The target is a DUF1273 domain-containing protein from Paenibacillus.

Target sequence: MKSVWVTGYRAHELQIYNDKHQAIPYIKQAIKQHLFSLLDDGLEWIITCGQYGTDLWACEVAYELKVDYPHLQVAIIAAFNDYAADWKEDRKQFLAQMISQADYYTSTSNRAYEGPWQFKARDQLLLRRTDGLLLFYDEEASVASPRYTLQQAKQKQDTTDYPILLISFDTVQSLIEDSHQQID

Starting minibinder sequence: MKITKDYLEDYADDLTDLAKRGPEPSEAIFERIREVLDQVEDADEEELQEILQEFQEIHKEVIEELEIYYSQ

The predicted pose of the binder on its target:
Amino acid sequence: MKSVWVTGYRAHELQIYNDKHQAIPYIKQAIKQHLFSLLDDGLEWIITCGQYGTDLWACEVAYELKVDYPHLQVAIIAAFNDYAADWKEDRKQFLAQMISQADYYTSTSNRAYEGPWQFKARDQLLLRRTDGLLLFYDEEASVASPRYTLQQAKQKQDTTDYPILLISFDTVQSLIEDSHQQID
Amino acid sequence: MKITKDYLEDYADDLTDLAKRGPEPSEAIFERIREVLDQVEDADEEELQEILQEFQEIHKEVIEELEIYYSQ
């Protein structure tokens, strides 16, 4: 697969309220393990939607990986212009740092927020233009916002070979437990 | 972890963004988010927990509307 759409839980859905939360490194490690496997199979592009949470953590992982994989490219694809205008200043600054390092940044509708059609159009474009989805979402947990991304990707699987790679809470928890058992 | 005012302010922003993905982010949902957020400024620790519960209820409503919209 040459391109992967990476998205998942927003930070508040994980009860993560700041960038120093102790779970973030393990979430990033789970993303990184999947991206390593995809890089070995010829991955060239990581595409995210720039939402606070999984999307931006995936950007950080990708920029770390570019040190050893300089051909790896990062795109941030928004649904409309200025989508973070109402974000708090520290989150705007974090987003600006992620955008500044991206190889490509755009909005698919190229205008301000008008309605939910802009999100749906962006998501459908990404499903057409990417080779697969890497999604941080646990189907066994309570329903959260990544569920509708999963539903759309599953509909594409009905007609095409579109890989969906899921990161579960069990994956993240296993990484946390492994880090605590290193002493023996 | 303790619920902070900063966390609840971020939650309000994320709920607002999420509601924009729905078919009709009703003025009532945005107004309700704003009204709950206004309670944060002078809230004590017990009140912050109550505000969290209100945001969690709004979040559930937003998710239910999104599921209907995206199932069509």
């Amino acid at each position: 697969m040459k391109s992967v759409w990476v998205t998942g839980y927003r930070a508040h859905e994980l009860q993560i309220y700041n960038d120093k939360h102790q779970a973030i490194p393990y979430i990033k490690q789970a993303i990184k393990q999947h991206l390593f496997s995809l890089l070995d199979d010829g991955l060239e592009w990581i595409i995210t939607c720039g939402q606070y949470g999984t999307d931006l953590w995936a950007c950080e992982v990708a920029y770390e990986l570019k040190v050893d994989y300089p051909h790896l490219q990062v795109a941030i694809i928004a649904a409309f212009n200025d989508y973070a205008a109402d974000w708090k200043e520290d989150r705007k600054q974090f987003l600006a740092q992620m955008i500044s390092q991206a190889d490509y940044y755009t909005s698919t509708s190229n205008r301000a927020y008008e309605g939910p059609w802009q999100f749906k159009a962006r998501d459908q474009l990404l499903l057409r233009r990417t080779d697969g989805l890497l999604l941080f979402y646990d189907e066994e947990a309570s329903v959260a916002s990544p569920r509708y991304t999963l539903q759309q990707a599953k509909q594409k699987q009905d007609t095409t070979d579109y890989p969906i790679l899921l990161i579960s809470f069990d994956t993240v928890q296993s990484l946390i437990e492994d880090s605590h058992q290193q002493i023996d | 972890m303790k619920i902070t005012k900063d966390y609840l302010e971020d939650y309000a922003d994320d709920l607002t963004d999420l509601a924009k993905r729905g078919p009709e982010p009703s003025e009532a949902i945005f107004e309700r988010i704003r009204e709950v957020l206004d309670q944060v400024e002078d809230a004590d620790e017990e009140e912050l927990q109550e505000i969290l519960q209100e945001f969690q209820e709004i979040h559930k409503e937003v998710i239910e509307e999104l599921e209907i919209y995206y199932s069509q």

All structures and binding effects described here are computed, so however plausible, they remain unmeasured predictions.

## Variant 1: D17V+Y70W

Binder D17, in helix 1, hydrogen-bonds to target W87, while binder Y70, in helix 3, rests against target K120, Y148 and Q152. What happens with valine and tryptophan in their places?

Result: The variant is predicted to bind far more weakly, and the starting design remains the incumbent. No reliable bound structure emerges, so contacts cannot show which edit is responsible.

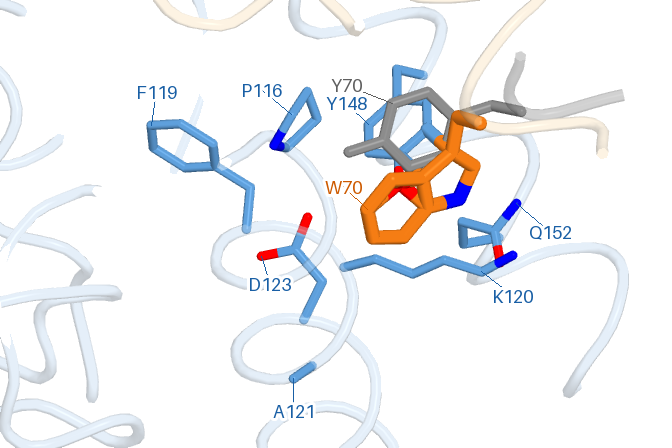
Y70W near target K120, Y148 and Q152, with the old side chain gray, the new one orange and target residues blue. In every panel, a dashed line is a polar contact in that particular model; some don't hold up in repeat predictions, and the text doesn't count them.

## Variant 2: D10E+Y69H

Binder D10, in helix 1, forms salt bridges with target K88 and R91. Binder Y69, in helix 3, touches target P116 and K120. How do a longer acid and a smaller ring fare?

Result: A weaker binder is expected, so the incumbent stays. E10 bridges only to target R91 and lies near the negative D90. H69 hydrogen-bonds to target K120 but leaves P116. Charge repulsion, lost packing or both may be responsible.

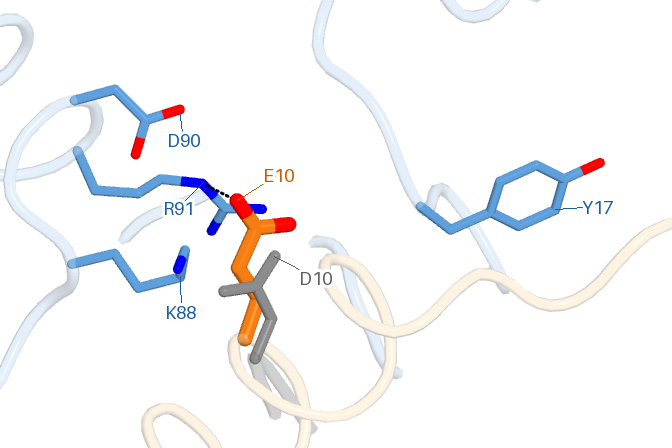
D10E beside target K88, D90 and R91.

## Variant 3: H59Y

Binder H59, in helix 3, lies against target E13. What does tyrosine do here?

Result: It is predicted to make the design bind far more tightly, and this variant becomes the incumbent. Y59 keeps the contact and adds a hydrogen bond to target E13, probably because its hydroxyl reaches farther than histidine can. Binder E67 also gains a hydrogen bond to target Y148.

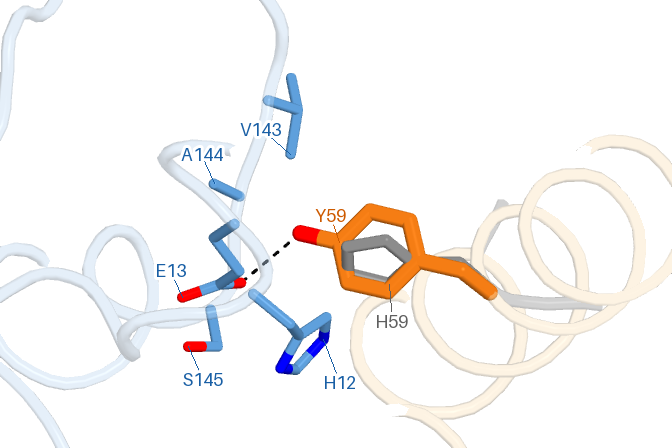
H59Y beside target H12, E13 and A144.

## Variant 4: R21L+L66V

Binder R21, in helix 1, touches target F119 and pairs with D123, but sits near the positive R10. Binder L66, in helix 3, meets target Y148. What follows from removing the charge and shortening the leucine?

Result: The pair is predicted to bind more weakly and is dropped. L21 touches target F119 and Y148 but cannot form a salt bridge, and V66 only grazes Y148. These losses probably outweigh any relief from repulsion.

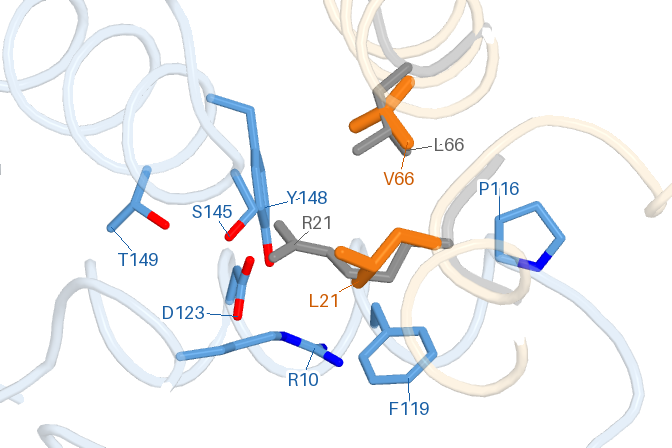
R21L+L66V with target R10, F119, D123 and Y148.

## Variant 5: M1L+Y7F

In the incumbent, the terminal M1 has no consistent partner, and Y7, in helix 1, leans on target Y17. Does it matter if methionine becomes leucine and the binder's tyrosine loses its hydroxyl?

Result: Predicted binding is about the same, and the incumbent stays. L1 finds no lasting contact, while F7 still meets target Y17, suggesting that this contact does not need the hydroxyl.

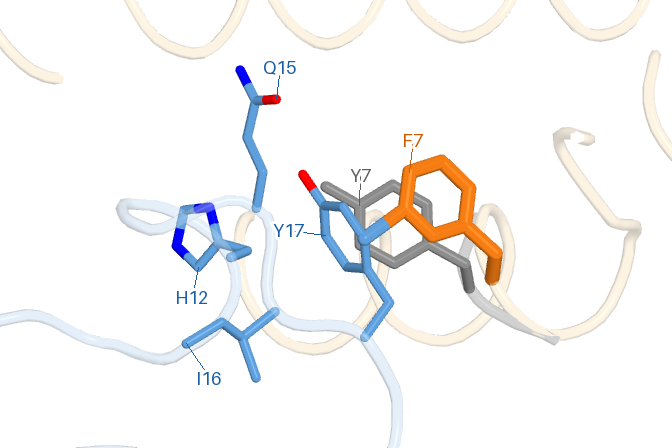
Y7F beside target I16 and Y17.

## Variant 6: D10G+K20R

Binder D10 now pairs with target R91 while lying close to D90. Binder K20, in helix 1, touches target Y113 and F119, with a backbone hydrogen bond to Y113. How do glycine and arginine compare?

Result: This variant is expected to be a stronger binder and becomes the incumbent. G10 trades the salt bridge for a backbone hydrogen bond with target R91. R20 keeps lysine's contacts and adds target F80, and binder D17 settles against target W87. Removing an acid near target D90 and adding arginine's flat surface among aromatic rings could both help.

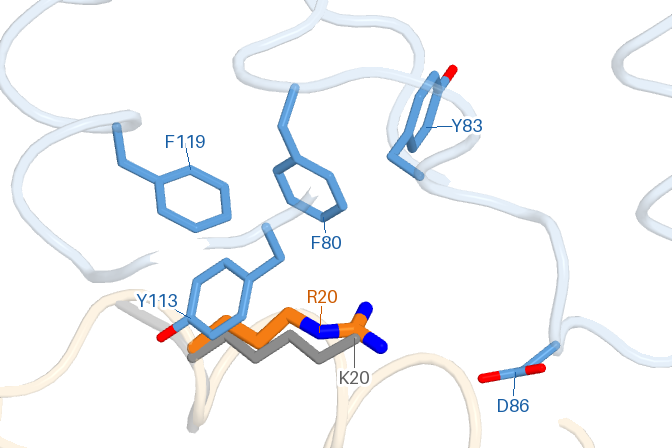
K20R among target F80, Y113 and F119.

## Variant 7: R20I

Binder R20 lies against target F80, Y113 and F119. How does hydrophobic isoleucine suit this aromatic patch?

Result: The design is predicted to bind more weakly, so R20 stays. I20 keeps the same partners and backbone hydrogen bond, though binder D17 no longer nestles against target W87. The contacts explain little, but a long, flexible cation may suit these rings better than a short, branched side chain.

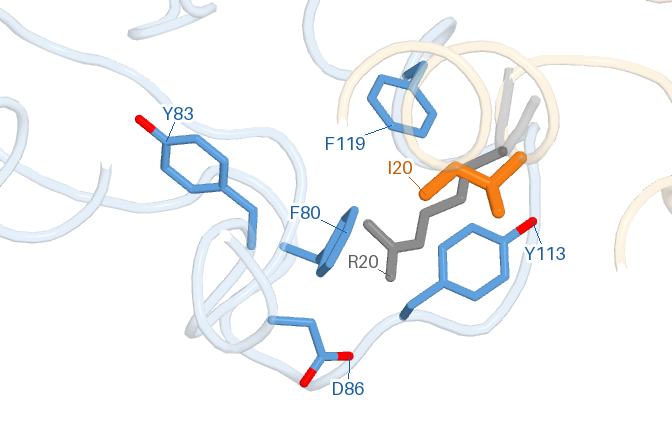
R20I among target F80, Y113 and F119.

## Variant 8: M1Q+P23F

Binder M1 now touches target Y17, while binder P23, in the loop after helix 1, only brushes target P116. What do glutamine and phenylalanine change?

Result: The variant is predicted to bind more tightly, and both edits enter the incumbent. Q1 still touches target Y17. F23 makes a backbone hydrogen bond with target Y113, and binder P25 comes against target Y113 and E114. Replacing rigid proline may let the loop fit better, although neither edit is tested alone.

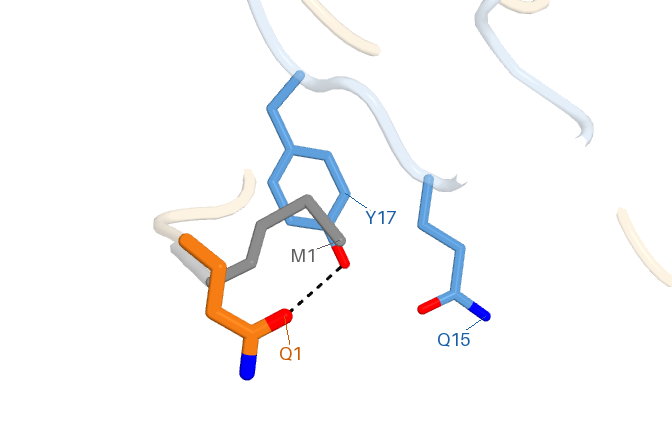
M1Q near target Q15 and Y17.

## Variant 9: Q1E+D17E

Binder Q1 touches target Y17, and binder D17 both contacts and hydrogen-bonds to target W87. What if each becomes glutamate?

Result: Expected binding is essentially unchanged, so neither edit is kept. E1 retains its contact. E17 leaves target W87 for a salt bridge with R10 and contact with Q51, perhaps an even exchange.

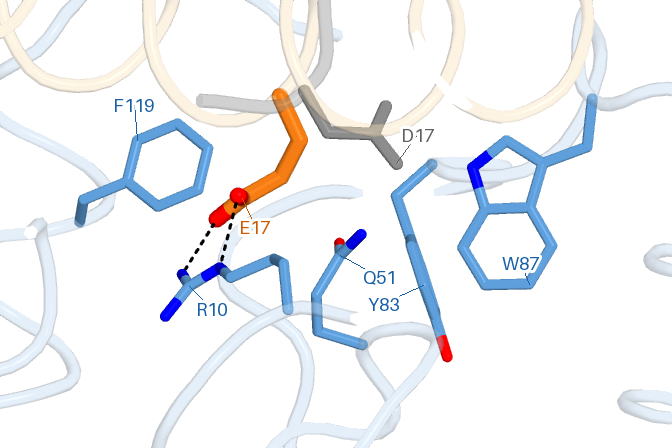
D17E with target R10, Q51 and W87.

## Variant 10: L66A

Binder L66 rests on target Y148. What is the effect of trimming it to alanine?

Result: The variant is expected to be a weaker binder, and leucine stays. A66 still touches target Y148, but binder E67 loses its hydrogen bond to that tyrosine, and binder I63 leaves target A144. Alanine probably covers the ring less well, as valine appears to in variant 4.

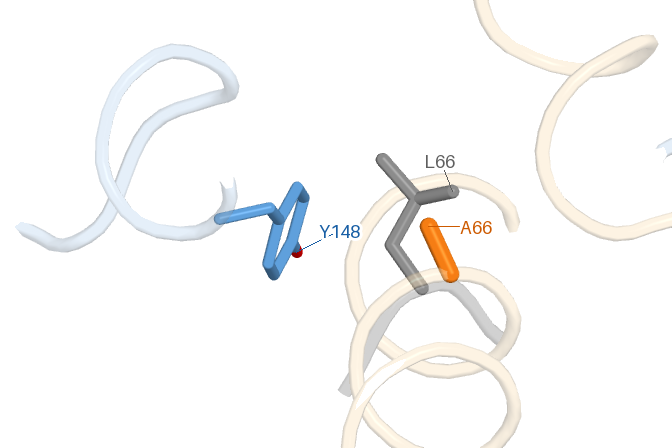
L66A beside target Y148.

## Variant 11: D6W+Y70R

Binder D6, in helix 1, forms a salt bridge with target K88, close to D90. Binder Y70 lies against target Y148 and Q152. How does the design respond when the acid becomes aromatic and the aromatic becomes basic?

Result: It is predicted to bind far more weakly, and the incumbent stands. The binder's placement is too uncertain to read contacts from. Variant 1 also replaces Y70, which hints that this tyrosine matters, but each case includes a second edit.

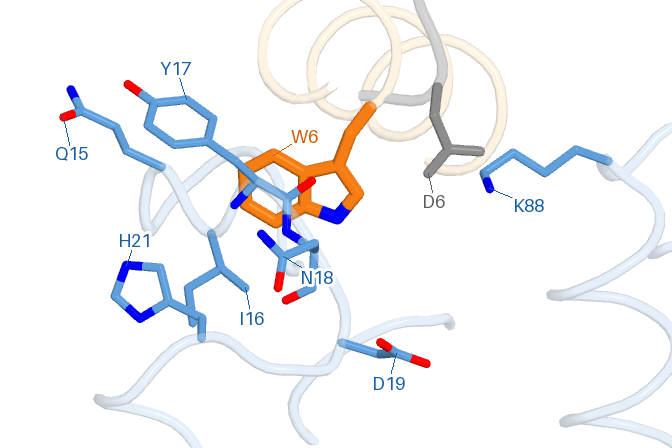
D6W near target Y17 and K88, with the variant overlaid on the incumbent's pose.

## Variant 12: Y59F+L66Y

Binder Y59 touches target H12 and hydrogen-bonds to E13, while binder L66 meets target Y148. What comes of removing a hydroxyl at one site and adding a ring at the other?

Result: A far weaker binder is expected, and both edits are discarded. F59 contacts target H12, E13 and A144 but cannot make the hydrogen bond. Y66 still meets target Y148. The missing hydroxyl is a likely cause, given variant 3, though the bulk of Y66 may contribute.

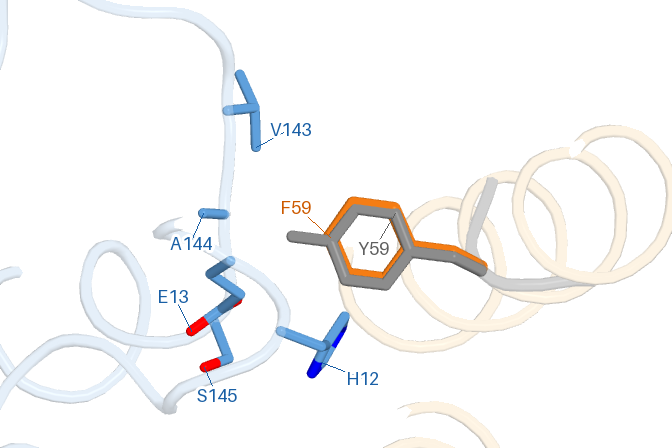
Y59F beside target H12, E13 and A144.

## Variant 13: E24D

Binder E24, in the loop after helix 1, skims target Y113, E114, G115 and P116. Does a shorter acid make a difference?

Result: The variant is predicted to bind about as tightly, leaving the incumbent in place. D24 only brushes target Y113, G115 and P116, so this side chain probably contributes little at either length.

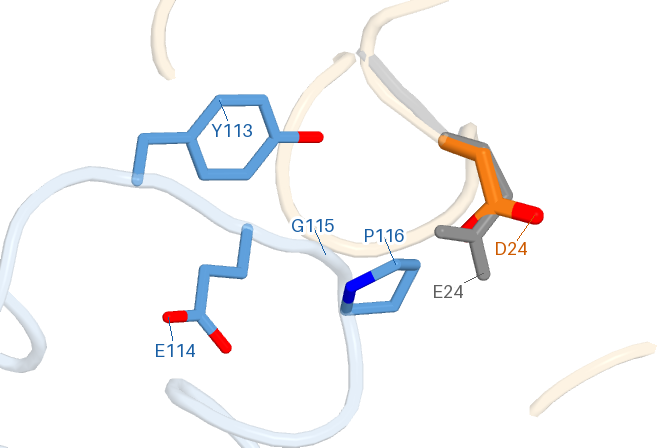
E24D near target Y113, E114, G115 and P116.

## Variant 14: Y7Q+E9Q

In the binder's helix 1, Y7 contacts target I16 and Y17, and E9 hardly reaches target K88. How do two glutamines fare?

Result: No clear change in binding is predicted, and the incumbent stays. Q7 keeps target Y17 but loses I16, while Q9 settles against target K88. Small gains and losses may cancel.

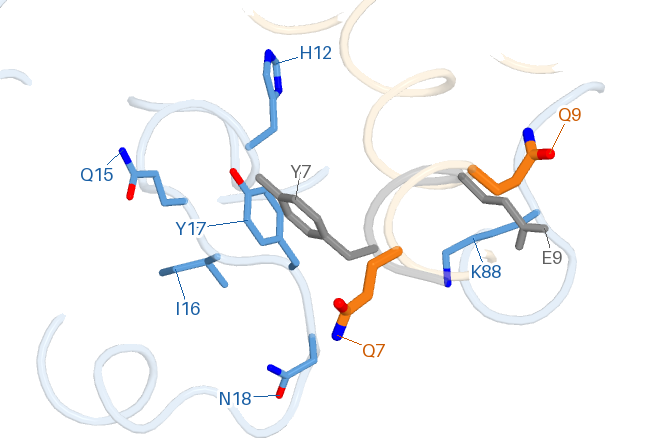
Y7Q+E9Q with target I16, Y17 and K88.

## Variant 15: K2V+I63W

Binder K2, near the chain's start, has no regular target partner. Binder I63, in helix 3, sits against target A144 and S145. What do valine and tryptophan bring?

Result: This design is predicted to bind more weakly and is not kept. V2 remains unengaged. W63 adds contacts with target V143 and Y148, but binder Y59 loses its hold on target H12 and E13, including the hydrogen bond. The large ring probably displaces Y59, one helical turn away.

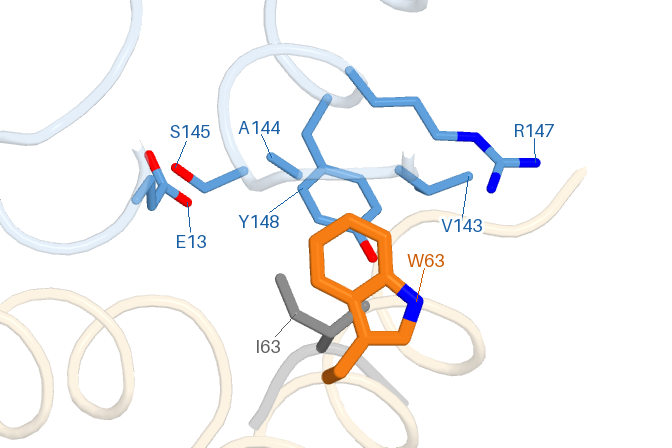
I63W among target E13, V143, A144, S145 and Y148.

## The final design

The best design carries M1Q+D10G+K20R+P23F+H59Y. It is predicted to bind far more tightly than the start, with a confidently modelled interface.

Final sequence: QKITKDYLEGYADDLTDLARRGFEPSEAIFERIREVLDQVEDADEEELQEILQEFQEIYKEVIEELEIYYSQ

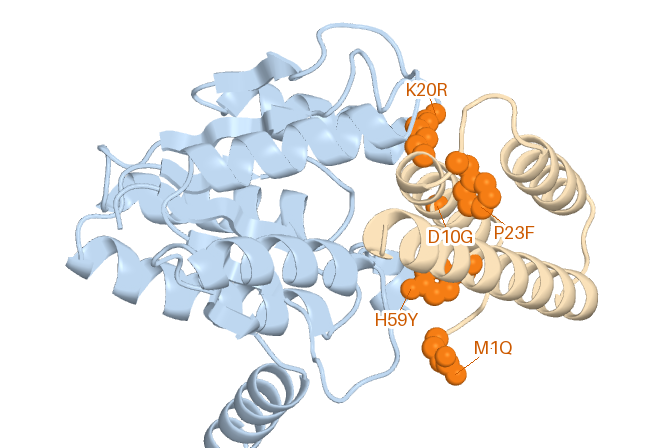
The final complex, with the target pale blue, the binder pale orange and changed side chains as orange spheres.

On the binder's helix 3, the predictions favor tyrosine at 59 to hydrogen-bond with target E13, and medium-sized hydrophobic residues at 63 and 66 against target A144, S145 and Y148. Keeping binder Y70 also looks prudent, though the evidence comes from paired edits.

On helix 1, they favor arginine at 20 against target F80, Y113 and F119. Paired edits also point to arginine at 21 for target D123, glycine instead of an acid at 10 near target D90, and a loop that makes a backbone hydrogen bond from position 23 to target Y113. Binder positions 1, 7, 9 and 24 appear tolerant.

The predictions argue against shrinking binder L66, putting isoleucine at 20, or disturbing the Y59 hydrogen bond, whether by removing its hydroxyl or crowding it from position 63.